The target is a protein from Alphaproteobacteria containing an ArsR-type helix-turn-helix domain, a fold commonly used to bind DNA. The site was a helical surface together with the strands beside it, and the binder was a nanobody (VHH).

Target sequence: MDAEELLGRAQDASNLMKALAHEGRLMILCHLSSGEKSVTELENLLESRQAAVSQQLARLRLEGLVSARRDGKAIYYTLSDPRARRLVEVIYDMFCNSERR

Starting nanobody: QVQLVESGGGLVQAGGSLRLSCAASGFISSDSASGWYRQAPGKQRELVAAIDTDGDTNYADFVEGRFTISRGNAKNTVYLQMNSLSVEDTAVYYCATVDPYVLDDLSDYWGQGTQVTVSS

Backbone model:
């Protein structure tokens, strides 16, 4: 791998980490790793005001980390970036698993 | 439907500055997020900067502090101030706005793009 390829891959990884560097967005992505959820479901899980969760979802969709679908009047969100899903899973194991190996 | 119109692109010498504007016609929710993307020939479209209605921002690493995204007081206009431009910044720049409660095709919230060309 030459230096230009390595730099490009490092920049992609850095951009992904920057997108995750927000407590609210990270928690949303953690909950979405287990399956799709509506805005209301995420609000209940995060005990947050609906406007704050909605703003973070709009941000995540703009950044390409989640996608949304309509089912009747409800909008459901799911993780759409497999690297984000894998990274979120690693973070969860590191910080929410009280037993070290 | 919301229509987005970019302006402010053009030809500029390396080291120069440009200010891109994106004006939205139609309803923009207070829960929306807005951003700028760019696409150079033969490359994938990449995020440059994002901003929400509370003013929280995010920038791609390649920006390196040279660009600033901002939102107008009426929240229907988003700006990208680009300083210290280099040849690598040559691309078509697209404005986008995402509303978490509206799901139409991907193009509903993208502008037509504005060309930025940086000459040495």
């Amino acid at each position: 791998m030459d230096a230009e390829e390595l730099l490009g891959r490092a920049q992609d990884a850095s951009n992904l980490m920057k997108a995750l560097a927000h407590e609210g967005r990270l928690m949303i992505l953690c909950h979405l790793s287990s399956g799709e959820k509506s805005v209301t479901e995420l609000e209940n899980l995060l005990e947050s005001r609906q406007a704050a969760v909605s703003q973070q979802l709009a941000r995540l969709r703009l950044e390409g980390l989640v996608s949304a679908r309509r089912d009747g009047k409800a909008i459901y969100y799911t993780l759409s970036d497999p690297r984000a899903r894998r990274l979120v899973e690693v973070i969860y194991d590191m910080f929410c698993n009280s037993e070290r190996r | 439907q919301v229509q987005l119109v970019e302006s402010g692109g053009g030809l500029v010498q390396a080291g120069g500055s440009l200010r891109l504007s994106c004006a939205a016609s139609g309803f923009i929710s207070s829960d929306s997020a807005s951003g700028w993307y760019r696409q150079a020939p033969g490359k994938q479209r990449e995020l440059v900067a994002a901003i929400d209605t509370d003013g929280d921002t995010n920038y791609a690493d390649f920006v390196e502090g040279r660009f600033t995204i901002s939102r107008g007081n009426a929240k229907n206009t988003v700006y990208l101030q680009m300083n210290s431009l280099s040849v690598e910044d040559t691309a078509v720049y697209y404005c986008a706005t995402v509303d978490p409660y509206v799901l139409d095709d991907l193009s509903d919230y993208w502008g037509q793009g504005t060309q930025v060309t940086v000459s040495s």

All structures and binding effects here were computed, and it would take experiments to confirm them. Numbering is sequential along each chain rather than by an antibody scheme.

In the starting model, the nanobody's CDR1 rested on the target helix carrying S54, Q55, A58 and R59, while CDR2 hydrogen-bonded to target Q55, R59 and E63. Framework Y37 and L47 met target L62 and E63, and framework D61 formed a salt bridge with target K18. CDR3 ran across target A58, R61 and L62 and on to the strands. Each step mutated the incumbent, meaning the best design so far, and was judged against it.

Step 1 combined A50→Q and N58→W in CDR2 and was predicted to be tolerated, ranking about level, so the incumbent stayed. Binder A50 had only grazed target R59, L62 and E63, while binder N58 had hydrogen-bonded to E63. The variant could not be placed reliably, which left it unclear how either larger side chain was accommodated.

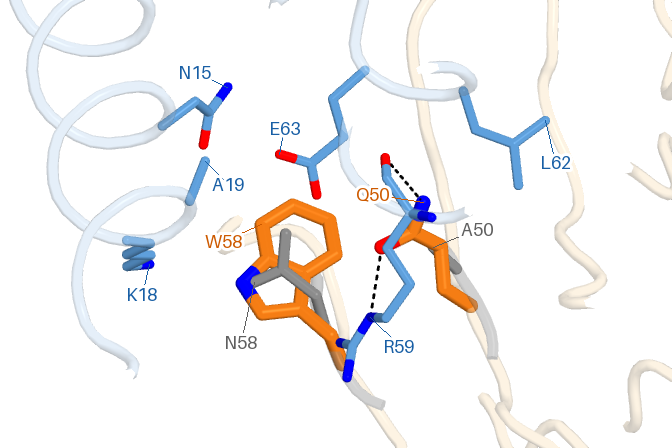
A50→Q and N58→W, with old side chains in gray, new ones in orange, and target residues including R59, L62 and E63 in blue. These views use one predicted model apiece and draw its polar contacts as dashes; the description keeps to bonds found in a majority of the models.

Step 2 made D31→N and S34→G in CDR1 and D54→P in CDR2, and predicted affinity fell. Binder D31 had rested against target S54 and Q55, while binder S34 and D54 had brushed target L62 and Q55, respectively. The new contacts were uncertain. Glycine loosens a backbone and proline restricts it, so altered loop shape was one possible cause.

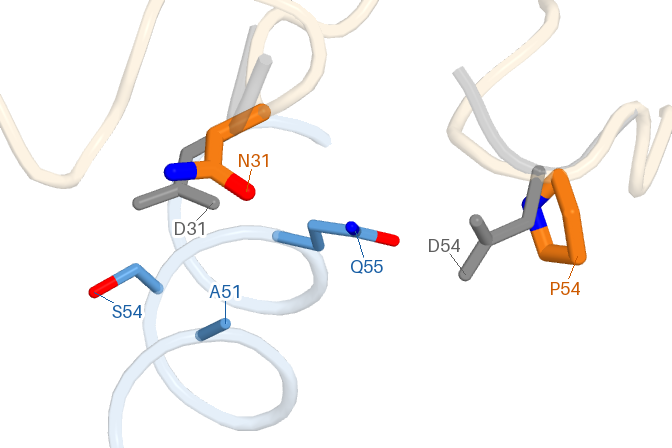
D31→N and D54→P, overlaid on the incumbent's pose near target A51, S54 and Q55.

Step 3, Y59→F in CDR2 with A96→G and P100→K in CDR3, was predicted to weaken binding. Binder Y59 and A96 had been marginal neighbors of target K18 and L62. Binder P100 had done more, fitting against target S54 and A58 and hydrogen-bonding through its backbone to target Y77. Losing that rigid ring was a reasonable suspect, although the variant gave no dependable structure to check.

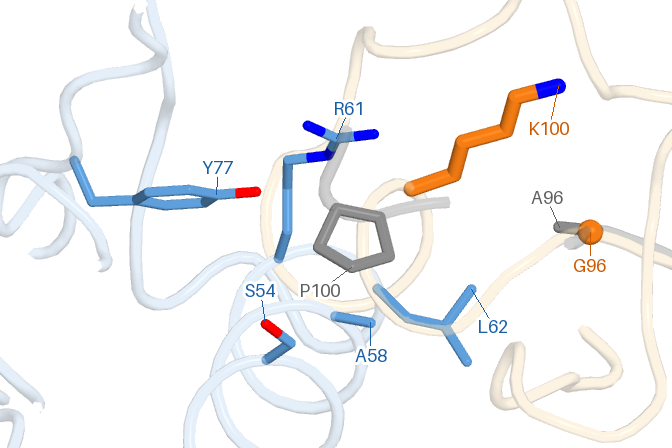
P100→K and A96→G, superimposed on the incumbent's pose with target S54, A58, L62 and Y77.

In step 4, D31→S, N58→M and Y101→P, one in each CDR, left predicted affinity about the same and were not carried forward. Binder D31 and Y101 had both contacted target S54, and binder N58 had bonded to target E63. A methionine side chain cannot donate that hydrogen bond, but with the new pose unresolved, the contacts did not explain the level result.

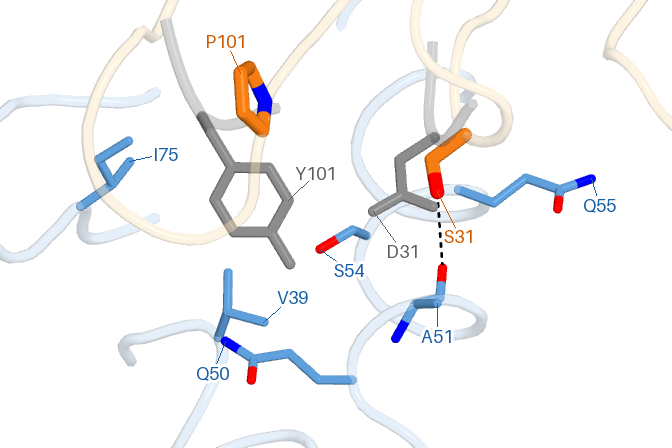
D31→S and Y101→P beside target V39, S54 and Q55.

Step 5 introduced S32→W in CDR1 and A50→Y in CDR2, which were predicted to be damaging together. Both small residues had been just within reach of the target helix, binder S32 at target A58 and binder A50 at target R59, L62 and E63. There may have been too little room for aromatic rings, though no trustworthy pose emerged.

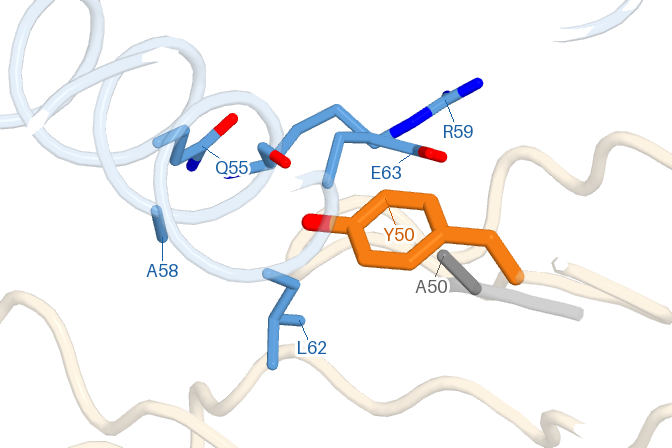
A50→Y with target R59, L62 and E63.

With S34→V in CDR1 and D54→Q in CDR2, step 6 had lower predicted affinity. The original residues had made only glancing contact with target L62 and Q55, and the replacements could not be located with confidence. The contacts offered no clear reason for the loss.

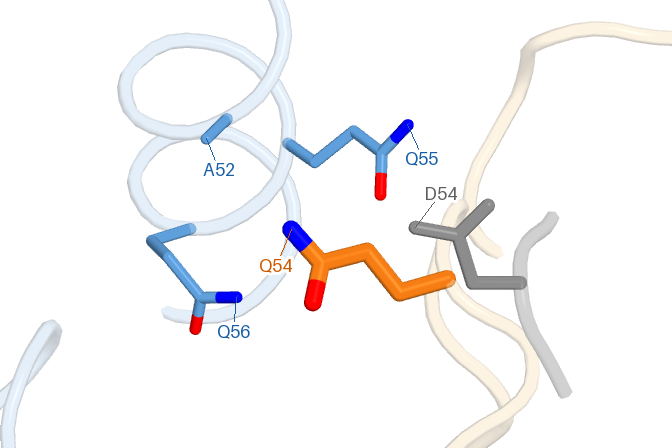
D54→Q, laid over the incumbent's pose next to target A52, Q55 and Q56.

Step 7 paired A33→M in CDR1 with T53→N in CDR2 and was predicted to weaken binding. Binder A33 had sat snugly against target A58 and R59, and binder T53 had hydrogen-bonded to target Q55. Methionine might have crowded a space suited to a methyl group, but the variant's placement was uncertain and neither mutation was tested alone.

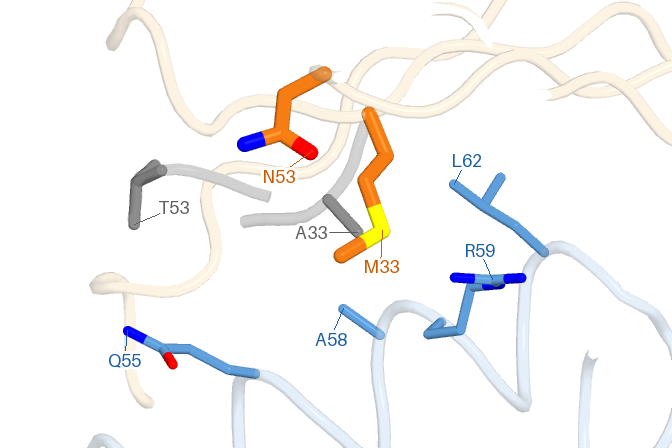
A33→M and T53→N alongside target Q55, A58, R59 and L62.

Step 8 paired D52→T in CDR2 with L103→A in CDR3 and was predicted to strengthen binding, so it became the incumbent. Binder D52 had skimmed target Q55, Q56 and R59, whereas T52 lay against Q55 and hydrogen-bonded to it. Binder A103 kept the leucine's contacts with target R69 and R70 but gave up those with A68 and I75.

Next door, binder D104 gained a salt bridge with target R61, contact with target S67 and a hydrogen bond to the backbone of target A68. Binder D56 lost its backbone bond to target R59. Trimming the leucine may have let CDR3 settle against the strand, although the benefit could not be divided between the mutations.

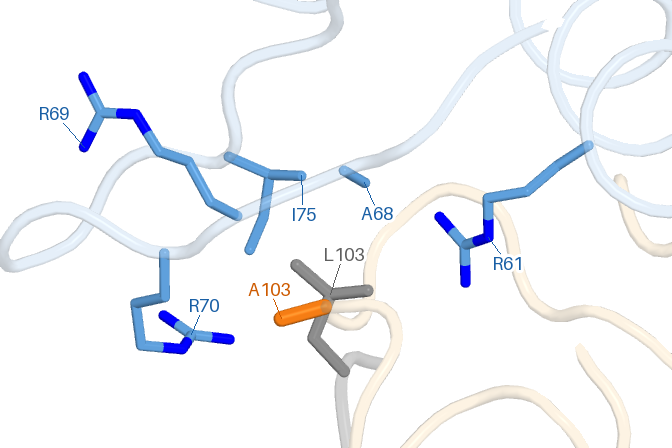
L103→A among target R61, A68, R69, R70 and I75.

Step 9 changed CDR3 with V102→Y and D104→E, and predicted affinity was lower. Binder Y102 preserved the backbone hydrogen bond to target R61, but E104 held none of the aspartate's contacts with target R61, S67 and A68. A new bond from binder D54 to target Q55 did not compensate. Glutamate has the same charge with an extra methylene, which suggested that reach mattered here.

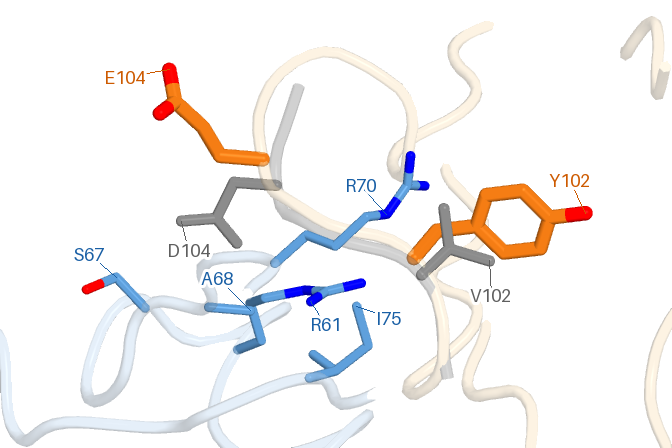
D104→E and V102→Y near target R61, S67, A68 and R70.

Step 10 made T53→G in CDR2 and L106→R in CDR3, and predicted affinity rose. Both were carried forward. Binder G53 gave up the threonine's hydrogen bond to target Q55, and position 106 had no lasting target contact as either residue. The contacts therefore did not explain the gain. Glycine may have eased the CDR2 turn, or arginine may have suited solvent better than leucine.

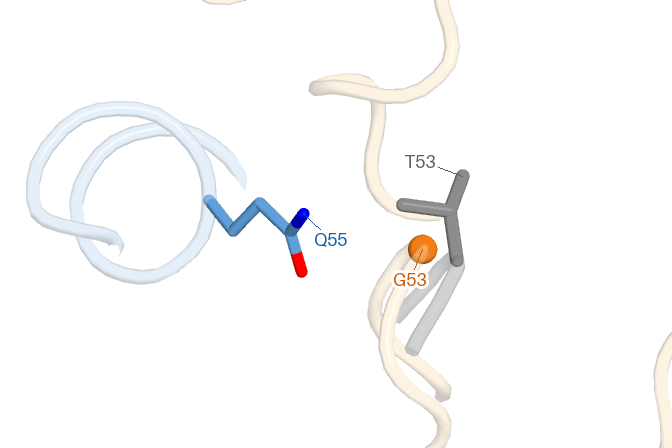
T53→G next to target Q55.

Step 11 brought G53→D in CDR2 together with V98→S and Y101→R in CDR3, and was predicted to be severely damaging. Binder S98 still met target A58 and L62 but lost the valine's contact with R61. Binder Y101 had leaned on target V39 and S54 and made a backbone bond to target R70, whereas R101 made only faint contacts. Position 53 stayed peripheral.

Elsewhere, binder D31 and Y59 lost hydrogen bonds to target S54 and K18, and binder D54 lost contact with target Q55. Putting more polar residues into CDR3 may have loosened the whole interface.

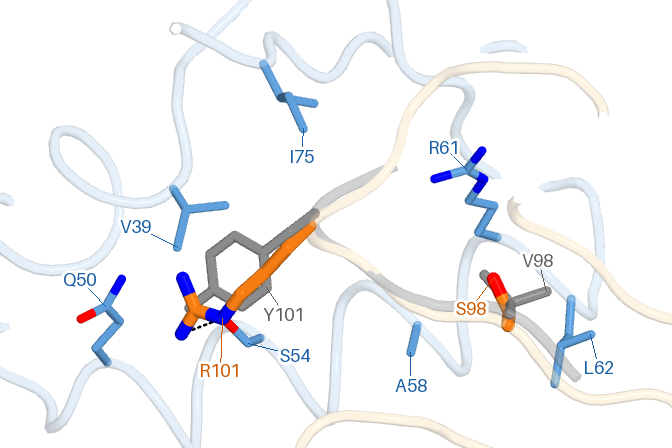
Y101→R and V98→S with target V39, S54, A58, R61 and L62.

In step 12, V98→W and A103→W in CDR3 made predicted affinity fall sharply. Binder V98 had nestled among target A58, R61 and L62, and binder A103 had lain against target R69 and R70. No reliable complex was obtained, but a tryptophan could plausibly have overfilled either space.

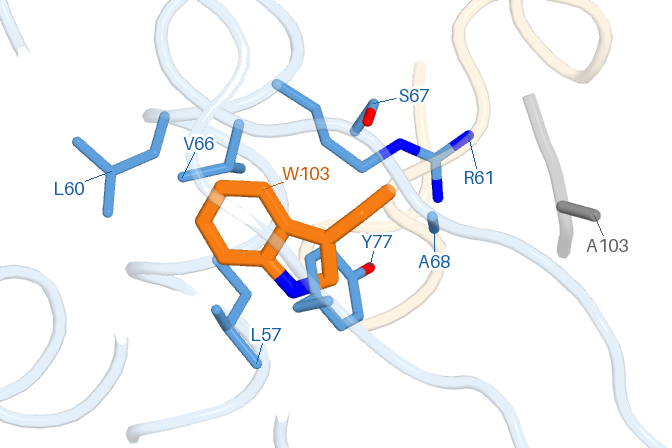
A103→W, placed on the incumbent's pose near target R61, V66, S67, A68 and Y77.

Step 13, D31→Q in CDR1 plus A96→Y in CDR3, gave lower predicted affinity. Binder Q31 retained the aspartate's contact and hydrogen bond with target S54. Binder Y96 pressed against target L62, which the alanine had hardly reached, and binder A50 also gained contact there. These changes did not explain the decline, and they showed that added contact need not improve a prediction.

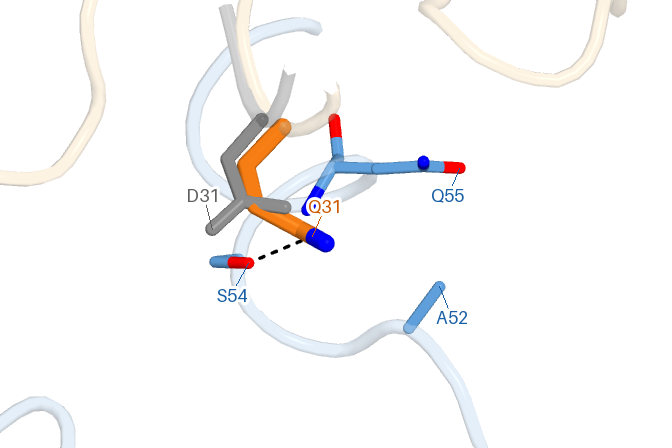
D31→Q beside target A52, S54 and Q55.

Step 14 combined V98→W with D104→E in CDR3 and was predicted to weaken binding greatly. The new arrangement was uncertain, but the mutations replaced both the valine on the target helix and the aspartate linking target R61 to the strand. Both designs containing W98 suffered large losses, which pointed to a size limit there without isolating it.

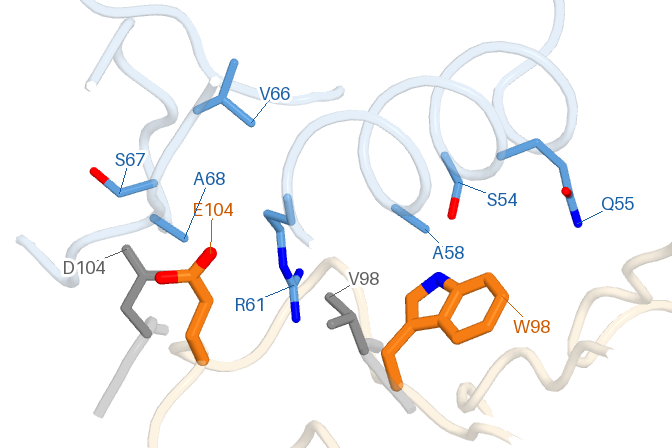
D104→E and V98→W with target A58, R61, S67 and A68.

For step 15, T52→D in CDR2 joined D99→N and V102→T in CDR3, and predicted affinity fell. Binder T52 had by then been resting against target Q55 and R59, while D52 only brushed Q56 and R59. Binder N99 lost the backbone bond to target R61, and binder D54 lost its contact with target Q55. Binder T102 kept its backbone bond to R61 and added one from its hydroxyl, apparently too little to offset the losses.

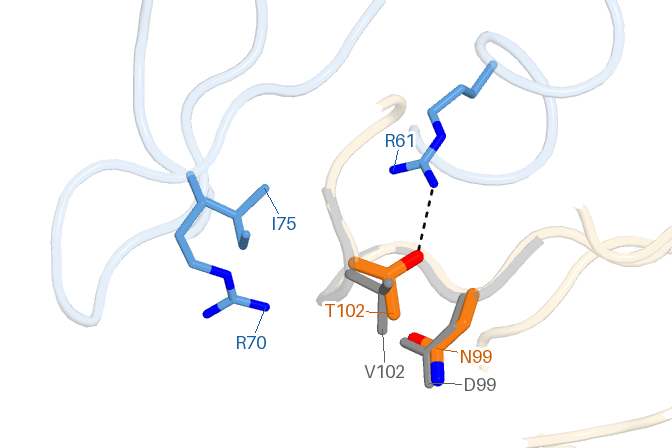
V102→T and D99→N around target R61, R70 and I75.

Step 16 altered CDR3 with V102→I, S107→T and D108→P, a set that was predicted to be advantageous and became the incumbent. Binder I102 maintained the backbone bond to target R61, and binder T107 hydrogen-bonded to that arginine where serine had scarcely reached it. Position 108 had no steady target contact before or after. The added bond could have helped, as could a loop stiffened by proline.

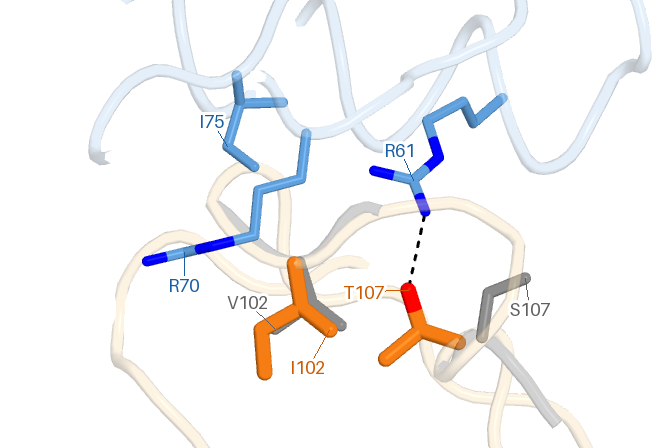
V102→I and S107→T around target R61, R70 and I75.

Step 17 made the adjacent CDR2 mutations T52→D and G53→S, and was predicted to be damaging. Binder S53 gained contact and a hydrogen bond with target Q55, but binder D54 lost its own hold on that residue. Binder D52 lacked the threonine's close fit against target R59, and binder N58 lost its bond to R59. As in step 15, aspartate seemed a poorer fit than threonine, despite the nearby positive charge.

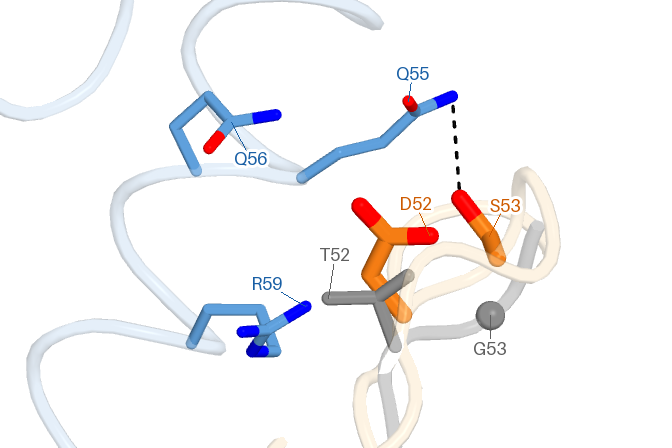
T52→D and G53→S facing target Q55, Q56 and R59.

With S32→I in CDR1 and D104→M in CDR3, step 18 was predicted to weaken binding. Binder residue 32 remained at the fringe of target A58. Uncharged M104 lost the salt bridge to target R61 and the hydrogen bonds to target A68, a likely source of the decline. Binder A103, T107 and P108 picked up contacts with target A68, R61 and L62, respectively, but CDR2 lost interactions with target R59 and E63.

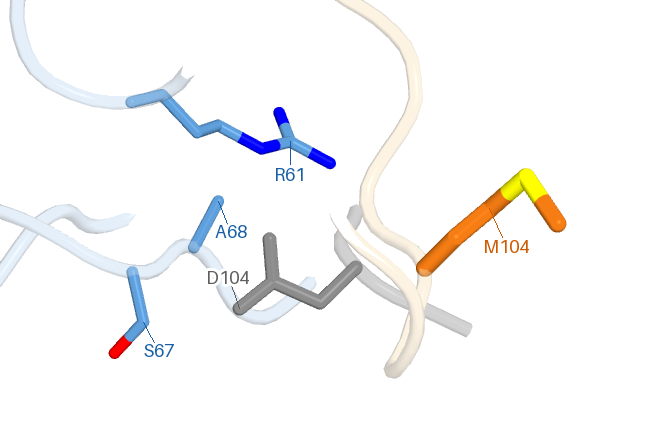
D104→M beside target R61, S67 and A68.

Step 19 put D104→Q and T107→Q into CDR3, and predicted affinity was lower. Binder Q104 kept the contact with target S67 and the bonds to target A68, but offered target R61 a neutral hydrogen bond in place of a salt bridge. Binder Q107 lost the threonine's bond to R61. Since the strand bonds survived, a weaker hold on the arginine was the simplest reading.

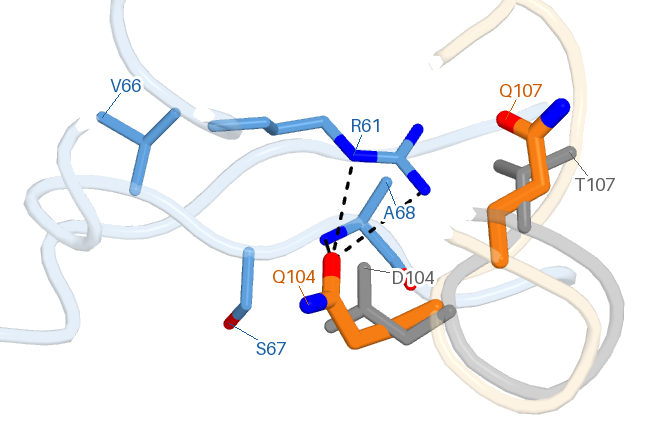
D104→Q and T107→Q near target R61, V66, S67 and A68.

The best design overall came from step 16 and carried D52→T, T53→G, V102→I, L103→A, L106→R, S107→T and D108→P. Its predicted affinity was far higher than that of the start, and its interface was modelled with moderate confidence.

Final nanobody: QVQLVESGGGLVQAGGSLRLSCAASGFISSDSASGWYRQAPGKQRELVAAITGDGDTNYADFVEGRFTISRGNAKNTVYLQMNSLSVEDTAVYYCATVDPYIADDRTPYWGQGTQVTVSS

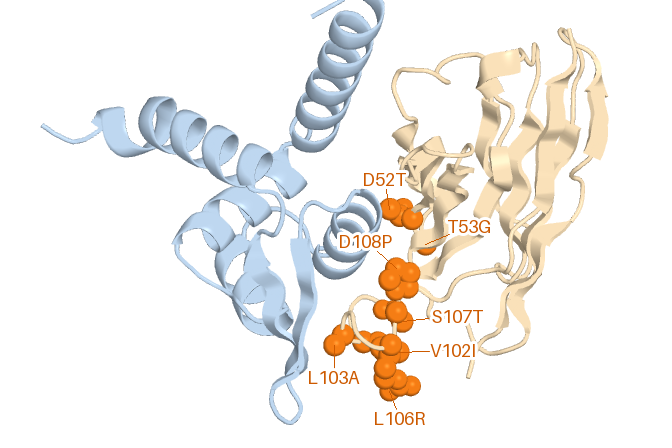
The whole final complex, with the target in pale blue, the binder in pale orange and side chains that differ from the start as orange spheres.

For a binder to this site, the predictions favored a CDR3 that surrounded target R61. Binder D104 had both the charge for a salt bridge and a length that suited the strand at target S67 and A68. The backbone at binder positions 99 and 102 and a threonine at 107 supplied further hydrogen bonds to the arginine. Compact, nonpolar V98 and P100 covered the target helix around A58, aromatic Y101 met target V39 and S54, and a small A103 sufficed against target R69 and R70.

Outside CDR3, the favored binder had threonine at 52 and glycine at 53, with D56 and N58 engaging target R59, D31 bonding to target S54 and Q55, and a small A33 against target A58. Framework Y37, L47 and D61 contacted target L62, E63 and K18, but were never varied.

The predictions disfavored designs with a longer or neutral residue at binder position 104, tryptophan or serine at 98, lysine at 100, or aspartate at 52. Every step changed several residues, so these preferences remained inferences, best supported where they recurred, at positions 52, 98 and 104.